# Sequence variants of a minibinder against toxin ParE1/3/4

The target was toxin ParE1/3/4 from Methylobacteriaceae.

Target sequence: MRLRLTRRADEDIEQILEETLRAFGSRQVQAYAELIDRAIAMVVEEPRRPSSKIRPEIAAGIRSFHVALAGRRRTGASHVLYFTVVDAADDAGEVVILRILHDRMEPRRRLPGGLDPTSAAGDDGIATA

Starting binder sequence: EDLDKDIEKILKEIELFLMYLEANGASSSLRYNVERYYRFMKYIFRILRKVKDPDKKIYKKIRKLIKRYYRIILRIKKRYLQ

Predicted starting complex, target first:
Amino acid sequence: MRLRLTRRADEDIEQILEETLRAFGSRQVQAYAELIDRAIAMVVEEPRRPSSKIRPEIAAGIRSFHVALAGRRRTGASHVLYFTVVDAADDAGEVVILRILHDRMEPRRRLPGGLDPTSAAGDDGIATA
Amino acid sequence: EDLDKDIEKILKEIELFLMYLEANGASSSLRYNVERYYRFMKYIFRILRKVKDPDKKIYKKIRKLIKRYYRIILRIKKRYLQ
Repeated sequence: MRLRLTRRADEDIEQILEETLRAFGSRQVQAYAELIDRAIAMVVEEPRRPSSKIRPEIAAGIRSFHVALAGRRRTGASHVLYFTVVDAADDAGEVVILRILHDRMEPRRRLPGGLDPTSAAGDDGIATA
Repeated sequence: EDLDKDIEKILKEIELFLMYLEANGASSSLRYNVERYYRFMKYIFRILRKVKDPDKKIYKKIRKLIKRYYRIILRIKKRYLQ
């Protein structure tokens, strides 16, 4: 599977790491970045794994994967990957990471309609900031 | 002052190495590992440019972290080219 991060997902990771740096310092930034990267790798390897949740209440085709699931027990991760899978005929499917949000955040208000059929499928993807 | 330019040069070097790996058919796992270190370094560099740190403590820690990841990538590069 190919990986694509939307502009918005890219900004989400940057913001998460900035907050981690300010609150906990550089060692925690490194550890949390590695955990996020492991979570993304798990989603890319097996996007429809049992621990990946279908989220139709957000939009058709949206799935979520909690970052804590990429770590050992008692991991302190509090963020969720929101993604979709764009299938291709030649086994060249793509995982698109749409957002990475704190698990206390309501995803329906923060995903731009998930896969907004009118505009988000356009030229620049979902992240517009 | 010119430390930002040093980091920009490092990031450009790694970008070229990623292009080289792709062009030469390097394994997916090798490319992904170099790519994730590169992505992390880019995020941290962007944070460095935005964070106000009047005594430069955060800046020094970030620079050390970027250089640590750079050394990891240099070891991978050496091994791959030999």

All structures and changes in binding described here were computational predictions, not experimental measurements.

## Round 1

The starting binder received two mutations in helix 2: valine in place of Tyr32 and isoleucine in place of Tyr43. Tyr32 had rested against target Leu3 and Ala41 and hydrogen-bonded to the backbone of Asp37 and Ala41. Tyr43 had contacted target Asp10, Ile13, Glu14 and Leu17, with a hydrogen bond to Asp10.

When both mutations were introduced, the predicted complex was far tighter, and the variant became the parent sequence. Val32 met target Arg2, Leu3 and Val44, while Ile43 lay against Asp10, Ile13 and Glu14. Binder Arg36 also reached target Ile40, and binder Phe40 reached target Ile13 and Ile36. Smaller side chains may have let the helix settle closer to this hydrophobic surface, although neither mutation could be credited alone.

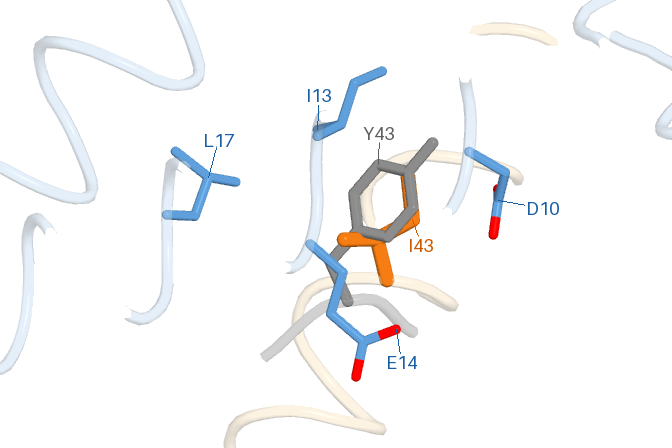
Isoleucine (orange) in place of binder Tyr43 (gray), with target Asp10, Ile13, Glu14 and Leu17 (blue). Here and below, any dashes link polar atoms that lie close in one sampled model; the discussion ignores those that don't recur across predictions.

## Round 2

Aspartate was placed at binder Ser28, a helix 2 residue that had only grazed target Met1. This mutation was predicted to help binding and was carried into the parent sequence. Asp28 lay against target Arg2 and formed a salt bridge with it, while binder Ile58 gained contact with target Ser26. Charge pairing near the target's N terminus was a plausible source of the gain.

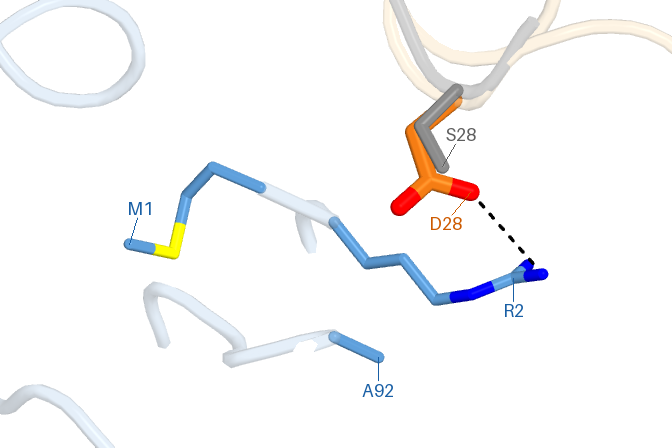
Aspartate in place of binder Ser28, with target Met1, Arg2 and Ala92.

## Round 3

Isoleucine was introduced in place of binder Leu65, which had contacted target Val29 and Gln30 from helix 3. Binding was modelled for this variant, and the result was a gain over the parent sequence, which it replaced. Ile65 kept the same partners, while contacts of binder Lys50 with target Glu18 and binder Ile58 with target Ser26 were lost. These changes did not explain the improvement.

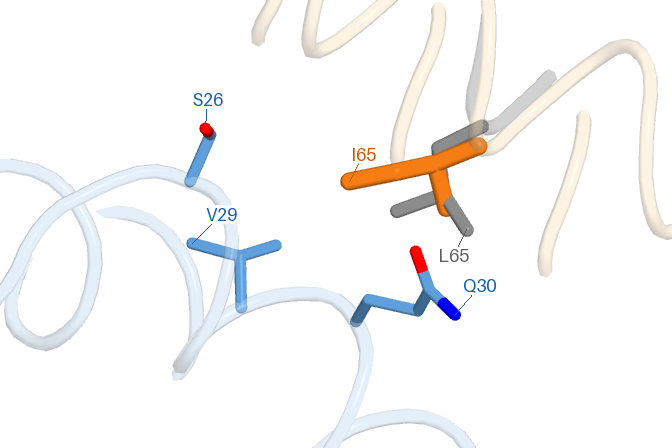
Isoleucine in place of binder Leu65, with target Ser26, Val29 and Gln30.

## Round 4

Phenylalanine was tested in place of binder Arg68, a helix 3 residue salt-bridged to target Glu34. With this mutation, the predicted complex was about as tight as before, and the parent sequence was retained. Phe68 leaned against Glu34 without pairing with its charge, suggesting that the bridge contributed little or that ring packing compensated.

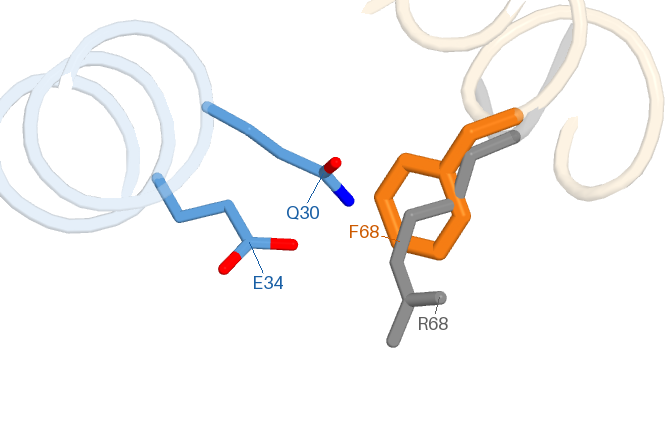
Phenylalanine in place of binder Arg68, with target Gln30 and Glu34.

## Round 5

Methionine took the place of binder Phe40, which had contacted target Ile13, Ala33, Ile36, Asp37 and Ile40 from helix 2. The mutation hardly changed predicted binding and was not kept. Met40 retained target Ile13, Ala33 and Asp37, while binder Arg39 lost its salt bridge to target Asp10. A flexible hydrophobic chain apparently covered enough of this patch to stand in for the ring.

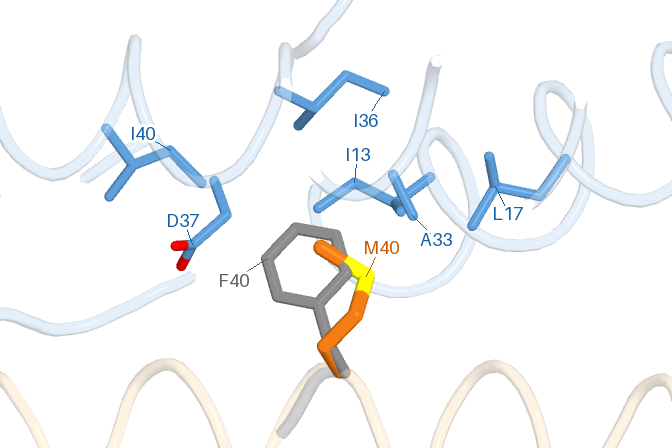
Methionine in place of binder Phe40, with target Ile13, Leu17, Ala33, Ile36, Asp37 and Ile40.

## Round 6

Aspartate was introduced in place of binder Arg39 in helix 2, which had touched target Leu5 and formed a salt bridge with Asp10. Computed binding for this variant showed a loss relative to the parent sequence, which was retained. Asp39 still touched Leu5 but made no bridge. Because that bridge had disappeared without penalty in round 5, repulsion from target Asp10 was the likelier cause.

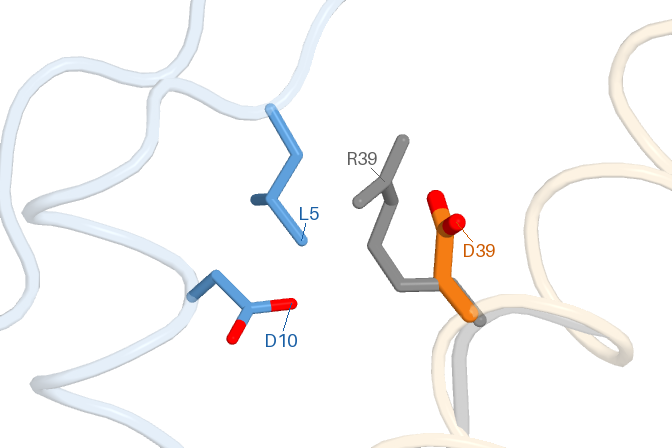
Aspartate in place of binder Arg39, with target Leu5 and Asp10.

## Round 7

Aspartate was tested in place of binder Arg36. This helix 2 arginine had lain across target Leu3, Ile40 and Ala41 and paired with Asp37. When the mutation was introduced, the predicted complex was far weaker, and the variant was discarded. The binder adopted a different pose, with Asp36 salt-bridged to target Arg4 and hydrogen-bonded to the Leu5 backbone. A short acid probably could neither replace the arginine's packing nor sit comfortably beside target Asp37.

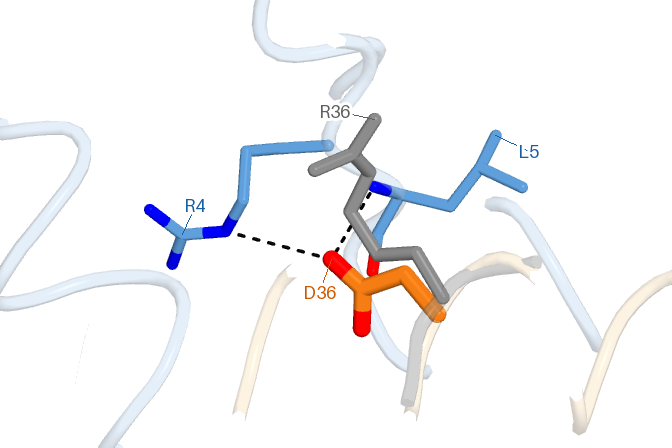
Aspartate in place of binder Arg36, with the old binder superposed on the new pose and target Arg4 and Leu5 shown.

## Round 8

Binder helix 3 received glutamate in place of Lys61 and phenylalanine in place of Tyr69. Lys61 had rested on target Ser26, and Tyr69 had brushed target Ala33 and Glu34. The pair had little effect on predicted binding, so the parent sequence stood. Glu61 added a hydrogen bond to Ser26, and Phe69 settled against Ala33. Binder Lys50 and Arg68 gained contacts with target Glu18 and Gln30, respectively. These additions appeared to offer little net benefit.

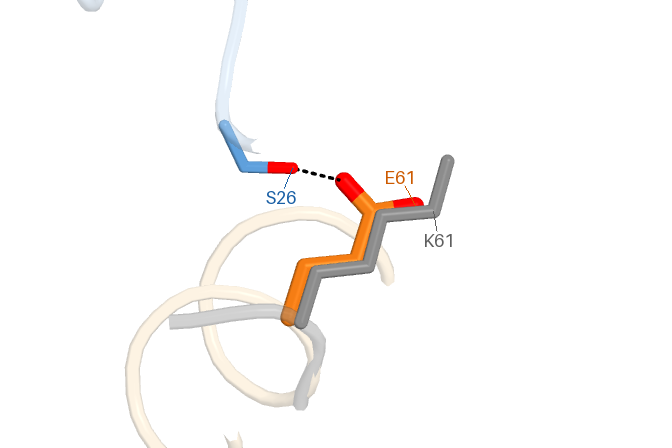
Glutamate in place of binder Lys61, with target Ser26.

## Round 9

Leucine was introduced in place of binder Val32, which had contacted target Arg2 and Leu3 from helix 2. Modelling of this variant gave a large loss of binding relative to the parent sequence, and valine was kept. Leu32 had the same partners, but binder Arg36 lost target Ile40 and Ala41, and binder Ile47 lost target Glu14. The longer side chain may have propped the helix away from the target, as the original tyrosine might also have done.

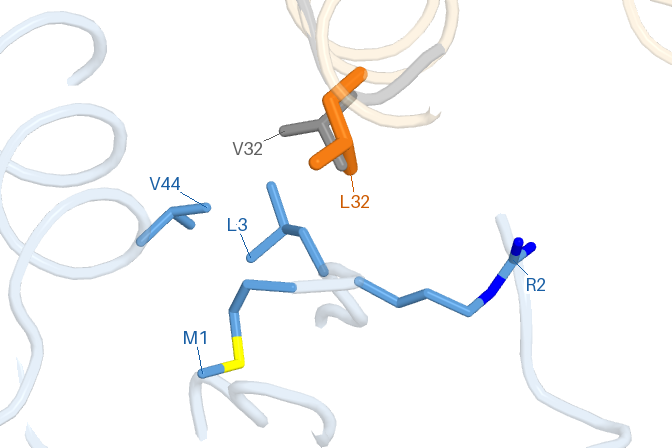
Leucine in place of binder Val32, with target Met1, Arg2, Leu3 and Val44.

## Round 10

Lysine was tested in place of binder Arg68, the helix 3 partner of target Glu34. With lysine present, the complex was predicted to be about equally tight, and the parent sequence was unchanged. Lys68 made no salt bridge and only skimmed target Gln30, while binder Arg36 lost contact with target Ile40. Together with round 4, this suggested that the Glu34 bridge was dispensable.

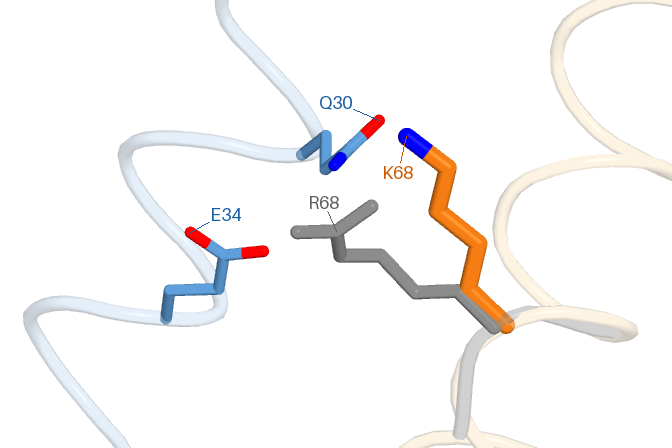
Lysine in place of binder Arg68, with target Gln30 and Glu34.

## Round 11

Arginine in place of Ile62 was combined with glycine in place of Tyr69, both in binder helix 3. Ile62 had sat against target Leu21, and Tyr69 had made marginal contact with target Ala33 and Glu34. The combination was predicted to hurt binding severely and was dropped.

Neither new residue held a consistent target contact. Binder Leu48 and Val51 now met target Leu21, but binder Arg36 lost target Ile40, and binder Ile43 and Arg46 lost their interactions with target Asp10. Placing a charge at a hydrophobic contact, destabilizing the helix with glycine, or both could have been responsible.

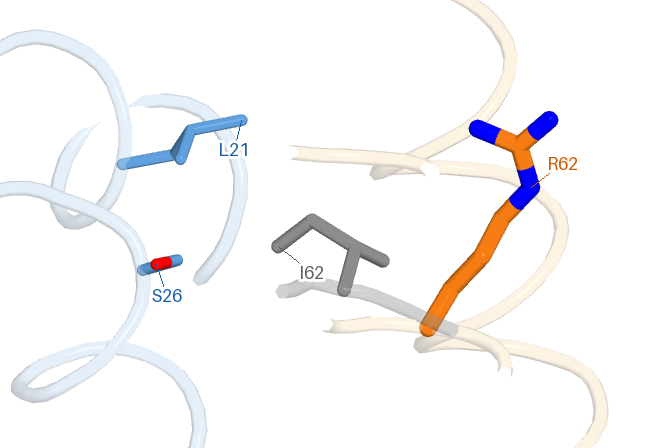
Arginine in place of binder Ile62, with target Leu21 and Ser26.

## Round 12

Histidines were introduced in place of binder Arg36 and Tyr37 in helix 2. Arg36 had contacted target Leu3, Ile40 and Ala41 and bridged to Asp37, which binder Tyr37 had only grazed. When both were introduced, the modelled complex was far weaker, and the parent sequence was retained.

His36 hydrogen-bonded to the side chain and backbone of target Asp37 and touched Ile40, but no longer reached Leu3 or Ala41. Binder His37 remained marginal, and binder Arg39 lost its bridge to target Asp10. Loss of the arginine's reach and charge was a plausible cause, consistent with round 7, although the second mutation may have contributed.

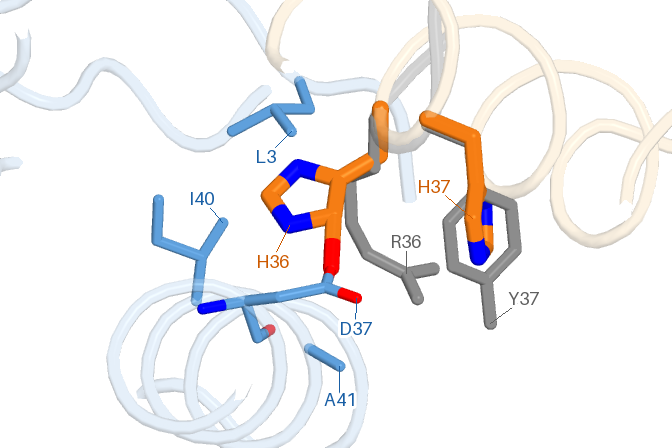
Histidines in place of binder Arg36 and Tyr37, with target Leu3, Asp37, Ile40 and Ala41.

## Round 13

Glutamate was tested in place of binder Arg31, a helix 2 residue with no persistent target contact. Binding was computed for the variant, and the result was a large loss relative to the parent sequence, which was kept. The variant could not be positioned reliably on the target, so contacts offered no explanation. Altered long-range electrostatics or binder stability remained only possibilities.

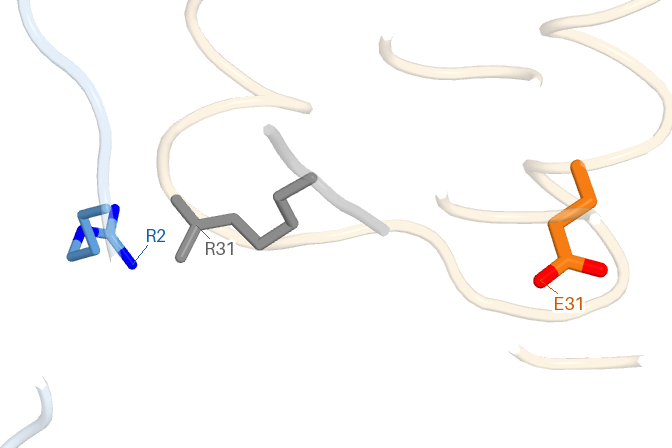
Glutamate in place of binder Arg31, with the variant superposed on the earlier design's pose and target Arg2 shown.

## Round 14

The binder received lysine in place of Ser29 in helix 2 and glutamate in place of Lys61 in helix 3. Ser29 had lacked a stable partner, whereas Lys61 had touched target Ser26. These mutations left predicted binding essentially unchanged and were not adopted. Lys29 likewise found no lasting contact. Glu61 again hydrogen-bonded to Ser26, perhaps gaining little over its interactions with water.

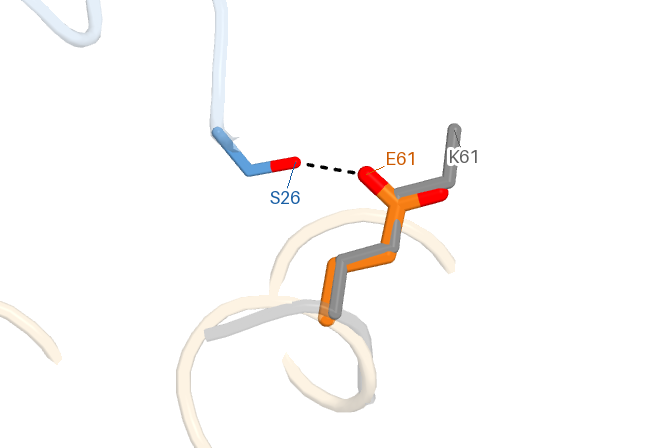
Glutamate in place of binder Lys61, with target Ser26.

## Round 15

Asparagine in place of binder Arg46 (helix 2) was paired with arginine in place of Ile65 (helix 3). Arg46 had formed salt bridges with target Asp10 and Glu14, and Ile65 had contacted target Val29 and Gln30. Predicted binding for this variant fell far below that of the parent sequence, and neither mutation was kept.

Asn46 scarcely reached Glu14, while Arg65 kept Gln30, lost Val29 and bridged to target Glu34. Despite some new contacts elsewhere, binder Arg36, Ile43 and Ile47 lost packing, and binder Lys61 came near the like-charged target Arg27. Either the missing charge pairs or the loss of hydrophobic fit could have driven the decline.

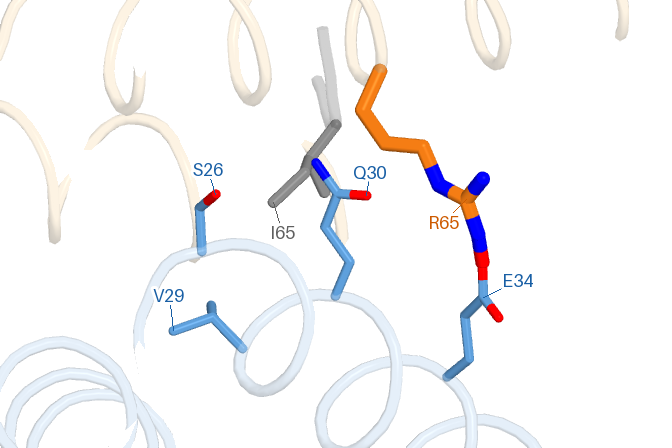
Arginine in place of binder Ile65, with target Ser26, Val29, Gln30 and Glu34.

## Round 16

Phenylalanine was introduced alone in place of binder Tyr69, which had lightly touched target Ala33 and Glu34 from helix 3. With this mutation, the predicted complex was not appreciably different in strength, and the parent sequence stood. Phe69 rested on Ala33 and binder Arg68 reached target Gln30, while binder Arg39 lost its bridge to target Asp10. The tyrosine hydroxyl appeared unimportant.

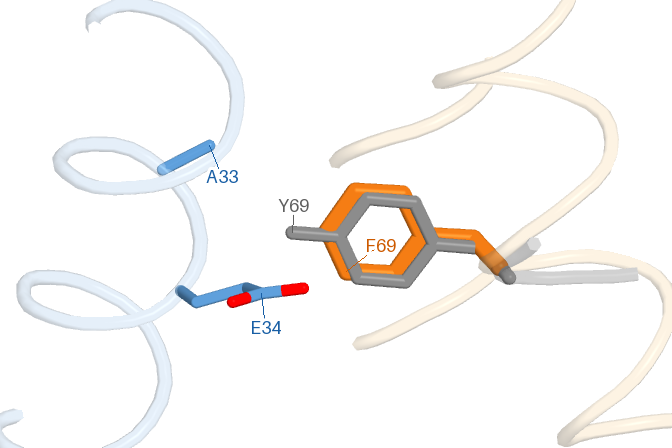
Phenylalanine in place of binder Tyr69, with target Ala33 and Glu34.

## Round 17

Binder helix 3 received glutamate in place of Lys61, which had touched target Ser26, and phenylalanine in place of Arg68, which had bridged to target Glu34. Together they neither clearly helped nor hurt predicted binding and were not carried forward. Glu61 hydrogen-bonded to Ser26 and Phe68 lay against Glu34, suggesting that neither position required a positive charge.

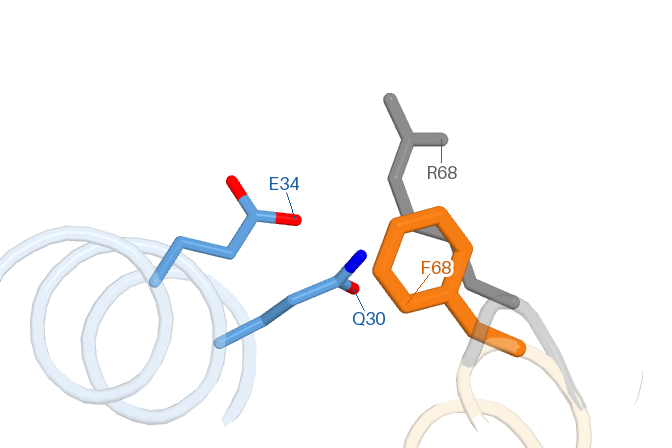
Phenylalanine in place of binder Arg68, with target Gln30 and Glu34.

## Final design and target preferences

The best design arose in round 3 and was predicted to bind far better than the starting sequence, with a confidently modelled interface. It carried the new residues Asp28, Val32, Ile43 and Ile65.

Final binder sequence: EDLDKDIEKILKEIELFLMYLEANGASDSLRVNVERYYRFMKIIFRILRKVKDPDKKIYKKIRKIIKRYYRIILRIKKRYLQ

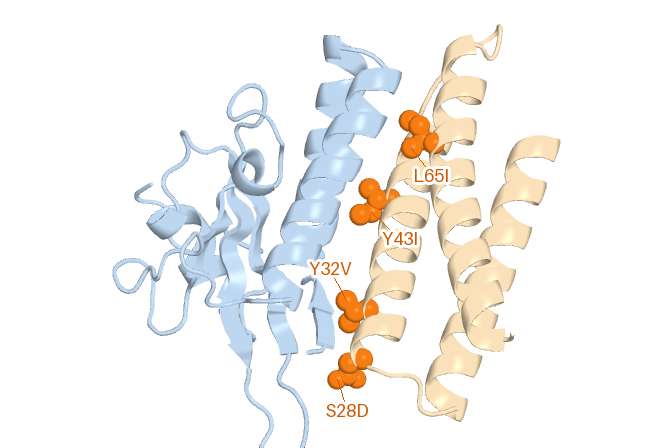
The final complex, with the target in pale blue, the binder in pale orange and side chains that differ from the start as orange spheres.

The predictions favored close hydrophobic packing along binder helix 2. Compact valine suited position 32 beside target Leu3, and phenylalanine or methionine suited position 40 over target Ile13 and Ala33. Binder Ile43 also met target Ile13, although its contribution was never separated from that of Val32. On helix 3, isoleucine was preferred to leucine at position 65 against target Val29 and Gln30, while binder Ile58 and Ile62 covered target Leu21.

Long basic side chains were favored opposite the target's acids: binder Arg36 at target Asp37, Arg39 at Asp10 and, less certainly, Arg46 at Asp10 and Glu14. Binder Lys50 paired with target Glu14 and Glu18 but was not varied. Aspartate was favored at binder position 28, although in the final model it contacted target Met1 without the Arg2 bridge. Binder positions 29, 61 and 68 tolerated the mutations tried, and position 69 accepted phenylalanine, all without predicted gain.

The predictions argued against a larger residue at binder position 32 and against acids at positions 31, 36 and 39, even though Arg31 held no lasting target contact. They also disfavored three pairs whose members were not tested separately: His36 with His37, Arg62 with Gly69, and Asn46 with Arg65.